A binder to this site on the protein translation factor SUI1 homolog of Sulfurisphaera tokodaii faced a mixed chemical problem. Leucine and isoleucine side chains on a helix and its preceding loop lay beside glutamates and amides, so covering the nonpolar surface also meant accommodating groups that prefer water.

The target sequence was: MSDNLCGGLPPEICEQLNKEEQFIKIKVEKRRYGKEVTIIEGLSGSDVELKKIASELKSKLAAGGTVKNGKIELQGDHRERVKELLMKMGYPESNIIIIE

The starting nanobody was: ELQLVESGGGLVQAGGSLTVSCAASGRVLAILFMAWSRQAPGKERELVAGIFRNGSLYYADTVKGRFTISRDNAKNTLYLQMNSLKPEDTAMYYCAAIHRSLDPSKRFETYWGQGTQVTVSG

Backbone model:
Amino acid sequence: MSDNLCGGLPPEICEQLNKEEQFIKIKVEKRRYGKEVTIIEGLSGSDVELKKIASELKSKLAAGGTVKNGKIELQGDHRERVKELLMKMGYPESNIIIIE
Amino acid sequence: ELQLVESGGGLVQAGGSLTVSCAASGRVLAILFMAWSRQAPGKERELVAGIFRNGSLYYADTVKGRFTISRDNAKNTLYLQMNSLKPEDTAMYYCAAIHRSLDPSKRFETYWGQGTQVTVSG
């Protein structure tokens, strides 16, 4: 019933600790024909966990995107909104850097 | 290795105040989260209050406004100030800490102290 991964403390505590250990970089790359792609690096979850995060971001931003090579890519320049959404998911602001 | 030693428990009248302490020793720099849990006879262990390394705080609804958790980083000591105590606060109070694991199959290790008894007579 209770998972032993948090040693008798509620699992939510260890879930939050996992987020606090991640340092996230958000940048934009230009692609062909001037298209911009927002790239999110530094999330250390499994492919499944990254796809869950990507799905929520795509939904909230109404943007296309994919998970590639351990990174989330989103169509368009969403750097500031991605930072806000990640903070709402529990990632500390101090651990999130927007790269210009 | 991390060791946790609680102290400060005792008998107190309802409405009174008490502070319990938890001294941490060993690999204290790797501590990510420290907390107080309590267990009354016949009940499950309950997380009462916690403090993350970044300073974020947790309080159970049953103790909000009455209990204050704090940490003295110079002494590696965790405190729980308990005010307006009620008989239902009677429990064994355990210090807990979450530490980065050295075992590559785990992310975290949780350490528990032996507990200190708080008894509130009403």

Residues were numbered sequentially along each chain, not by an antibody scheme. Every structure and binding outcome described here was computed, not measured.

Initially, binder F33, L47, F52, I98, F108 and W112 lay along a strip that included target L9, P10, I13 and L17. Binder N54 hydrogen-bonded to target E20, while binder R100 and R107 formed salt bridges with target E21. Each trial modified the reference, meaning the best design so far, and was compared with it.

The first trial changed F to L at position 52 in CDR2 and R to Y at position 100 in CDR3, and predicted affinity fell. Leucine still met target I13, Q16 and L17, but tyrosine gave up the salt bridge and only grazed target E20 and E21. The binder also shifted, and neither change could be blamed separately.

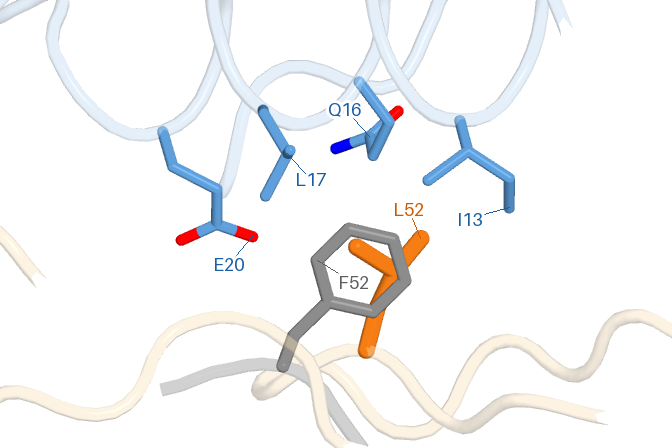
F to L at position 52, with the old side chain gray, the new one orange, and target I13, Q16, L17 and E20 blue. Each close-up shows one of several predicted models, with close polar atoms joined by dashes; a bond that most other predictions lack is treated as absent in the text.

Changing L to R at position 32 in CDR1 lowered predicted affinity. A nonpolar contact with target L17 gave way to a salt bridge with target E21, while binder F33 and L47 lost contact with target L17 and I13, respectively. The new charge pair apparently did not repay the lost packing.

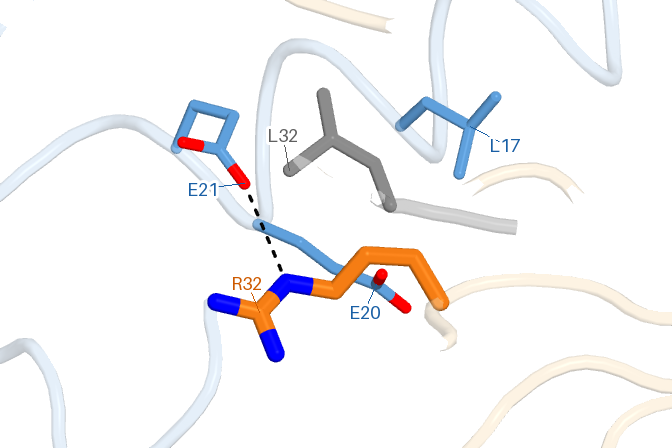
L to R at position 32, with target L17, E20 and E21.

With N to T at position 54 in CDR2 and R to P at position 100, predicted affinity held steady. Threonine kept the hydrogen bond to target E20 and reached target P92, whereas proline made no lasting contact. Either the lost salt bridge mattered little or the changes offset each other. The starting design remained the reference.

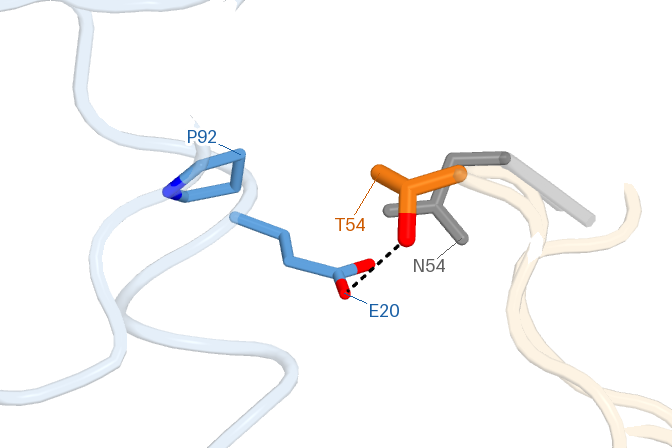
N to T at position 54, with target E20 and P92.

Next came N to S at position 54 and T to V at position 110 in CDR3, and predicted affinity rose slightly. Serine retained the hydrogen bond to target E20 and touched target P92, and binder S56 gained its own bond to that glutamate. Valine stayed against target G7 and L9 but lacked the hydroxyl that had bonded to the backbone of target C6. Both changes were carried forward.

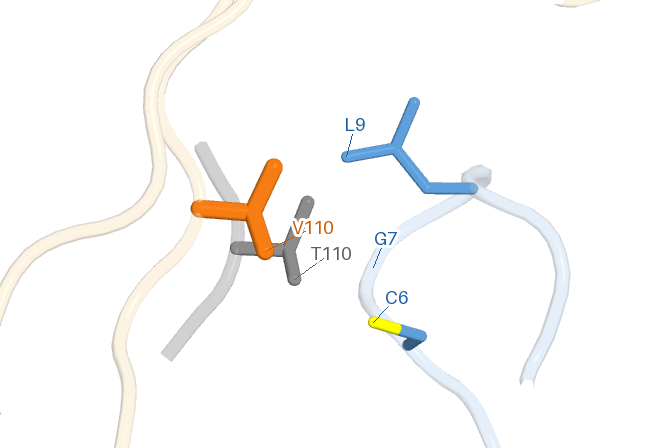
T to V at position 110, with target C6, G7 and L9.

Combining R to F at position 100 with V to S at position 110 left predicted affinity about level. Phenylalanine rested against target E21 in place of the salt bridge, and serine kept target G7 but lost L9. This again suggested that the bridge was dispensable.

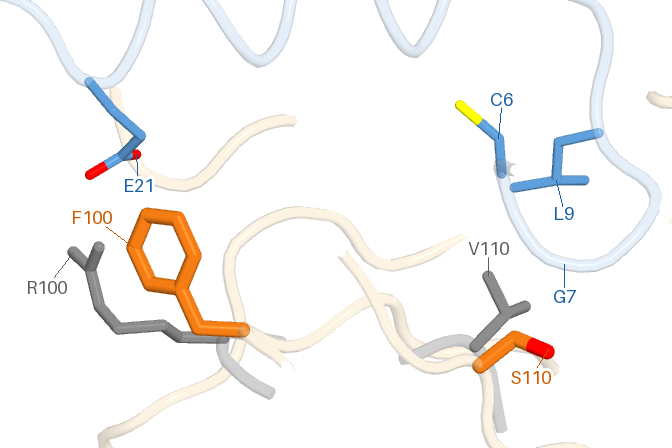
V to S at position 110 and R to F at position 100, with target C6, G7, L9 and E21.

After a single change of F to R at position 52, predicted affinity fell slightly. Arginine kept contact with target Q16 and L17 and paired with target E20, but left target I13. Binder S54 and S56 also lost their hydrogen bonds to the glutamate, so the salt bridge may merely have replaced existing polar contacts while sacrificing aromatic packing.

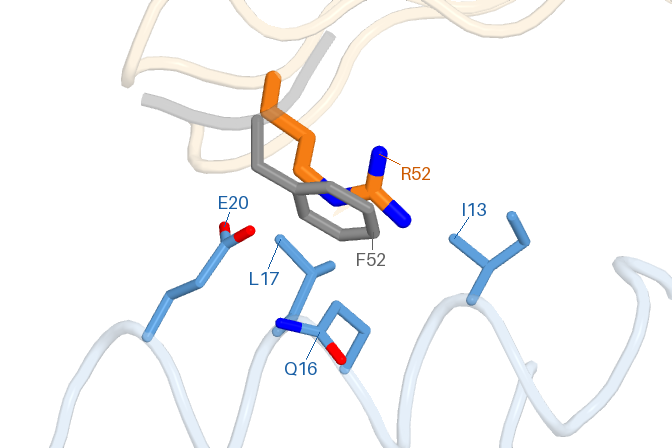
F to R at position 52, with target I13, Q16, L17 and E20.

Reverting V to T at position 110 made little difference to predicted affinity. The hydrogen bond to the backbone of target C6 returned, but valine's packing disappeared, as did the contacts of binder W112 with target G7 and L9. Valine stayed in the reference, although it could not be credited alone with the earlier gain.

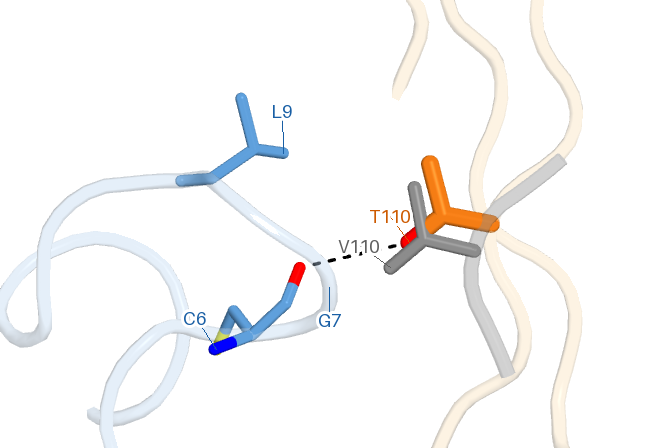
V to T at position 110, with target C6, G7 and L9.

The eighth trial paired S to G at position 54 with A to Y at position 96 in CDR3, and predicted affinity was essentially unchanged. Glycine lost target P92 but bonded to target E20 through its backbone, perhaps substituting for the serine hydroxyl. Alanine had only brushed target L9, and the larger tyrosine found no stable partner on the target.

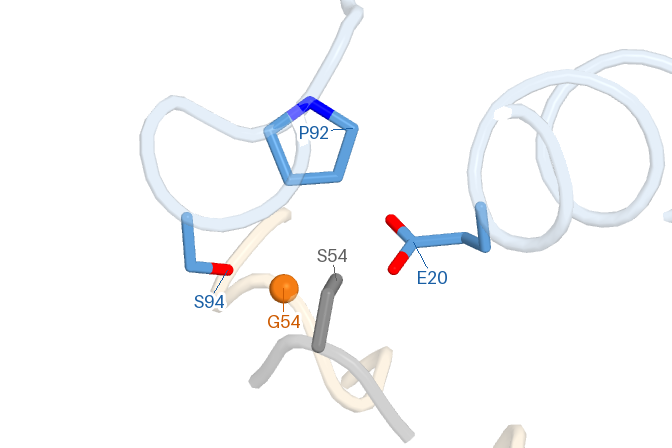
S to G at position 54, with target E20, P92 and S94.

When F to N at position 52 accompanied V to K at position 110, predicted affinity fell sharply. The phenylalanine had covered target I13, Q16, L17 and E20, and the valine target G7 and L9. The variant could not be placed reliably, so its contacts were unknown. Making two nonpolar contact points polar at once was a plausible cause.

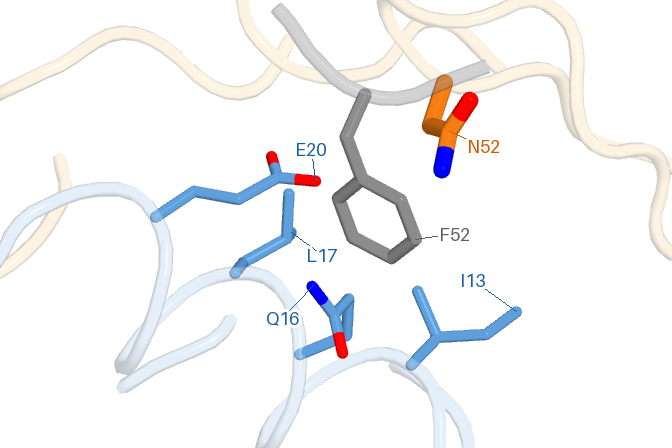
F to N at position 52, with target I13, Q16, L17 and E20.

Changes of L to F at position 32 and V to H at position 110 scarcely moved predicted affinity. Leucine had rested on target E21 in this reference, whereas phenylalanine only skimmed target L17 and E21. Histidine kept target L9 but not G7. Position 110 thus seemed to accept several largely uncharged side chains.

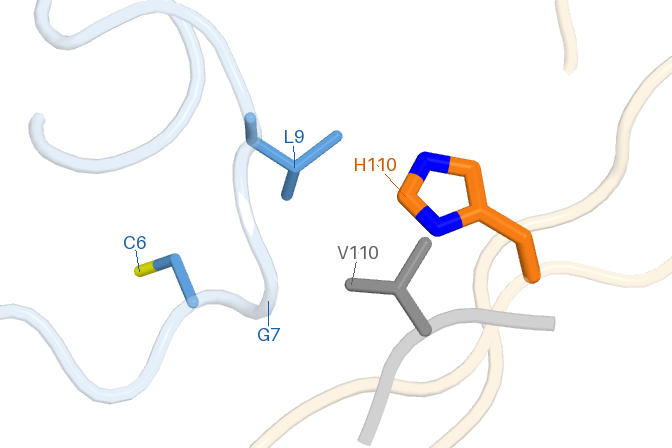
V to H at position 110, with target C6, G7 and L9.

Introducing S to K at position 56 in CDR2 and R to K at position 107 in CDR3 raised predicted affinity slightly. Binder K56 exchanged serine's bond to target E20 for hydrogen bonding and packing with target Q16, a dual role suited to a long chain with a polar tip. Binder K107 preserved arginine's bond to target N18. Both entered the reference, their separate contributions unresolved.

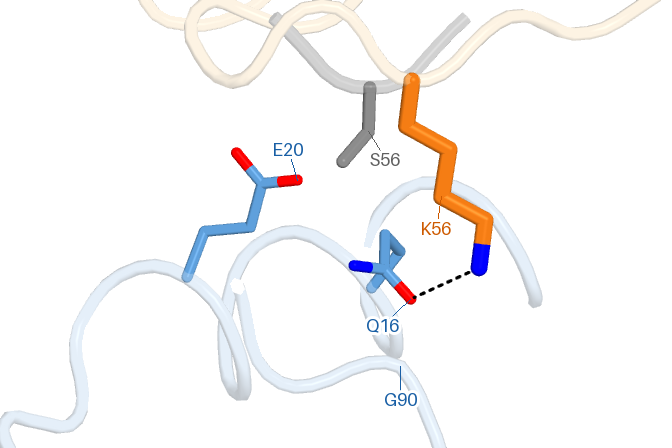
S to K at position 56, with target Q16, E20 and G90.

The next trial joined F to L at position 52 with F to R at position 108 in CDR3, and predicted affinity fell. Arginine left target C14 but kept L17, adding salt bridges to target D3 and E21 and a hydrogen bond to target N18. Meanwhile, binder positions 52 and 47 both lost target I13, and binder R100 lost its salt bridge. Reduced nonpolar packing may have outweighed the polar gains.

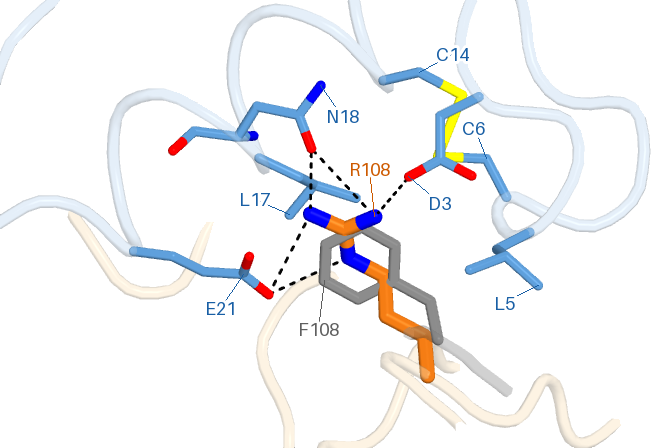
F to R at position 108, with target D3, L5, C6, C14, L17, N18 and E21.

For K to L at position 56 together with Y to H at position 58, both in CDR2, predicted affinity stayed much the same. Leucine lay against target Q16 without lysine's hydrogen bond, and histidine took over tyrosine's contact with target I13. That bond therefore appeared nonessential, and the reference was retained.

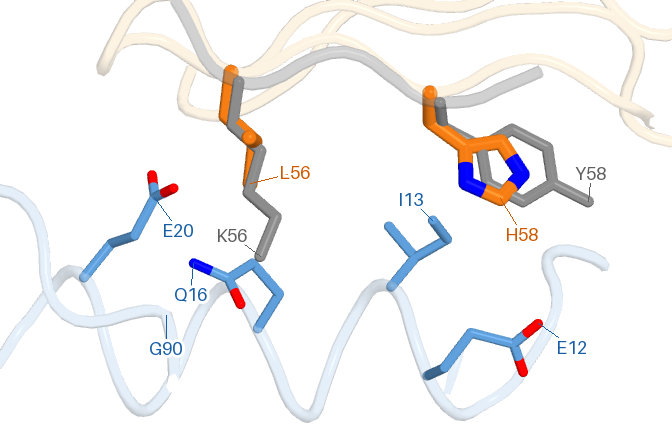
K to L at position 56 and Y to H at position 58, with target E12, I13, Q16, E20 and G90.

On changing S to Y at position 54, predicted affinity rose. Tyrosine gave up the hydrogen bond to target E20 and instead packed against both that residue and target P92. Its broad ring probably covered the proline and the glutamate's methylene groups better than the small residues tried there. The change was kept.

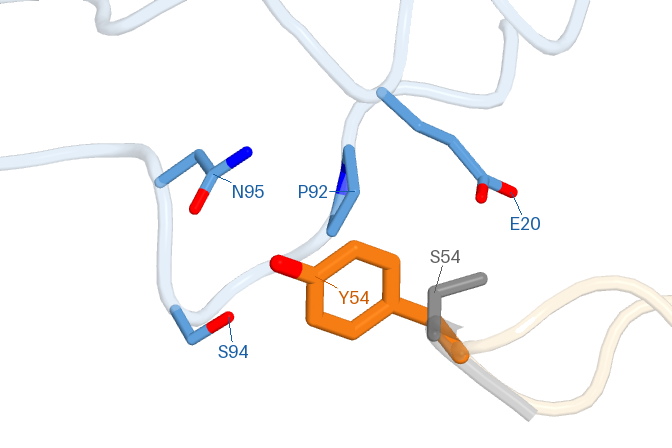
S to Y at position 54, with target E20, P92, S94 and N95.

The best design overall carried Y54, K56, K107 and V110: ELQLVESGGGLVQAGGSLTVSCAASGRVLAILFMAWSRQAPGKERELVAGIFRYGKLYYADTVKGRFTISRDNAKNTLYLQMNSLKPEDTAMYYCAAIHRSLDPSKKFEVYWGQGTQVTVSG

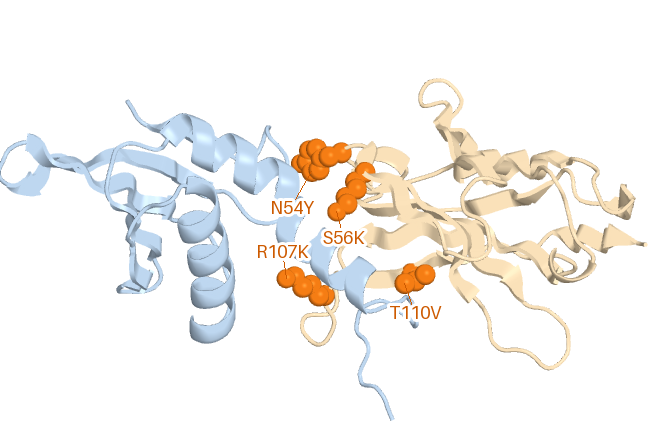
The final complex, with the target pale blue, the binder pale orange and side chains that differ from the start as orange spheres.

Its predicted affinity stood far above that of the starting design, although the modelled interface was only moderately confident. The predictions favored nonpolar cover for target L9, P10, I13 and L17, supplied by binder F33, L47, F52, Y58, I98 and F108. Around this core they favored tyrosine at position 54, the only gain traced to a single change. The lysines at 56 and 107 suited target Q16 and N18, while positions 100 and 110 appeared more permissive. They argued against replacing binder F52, since every variant lacking it fell in predicted affinity, and against trading hydrophobic packing for additional salt bridges.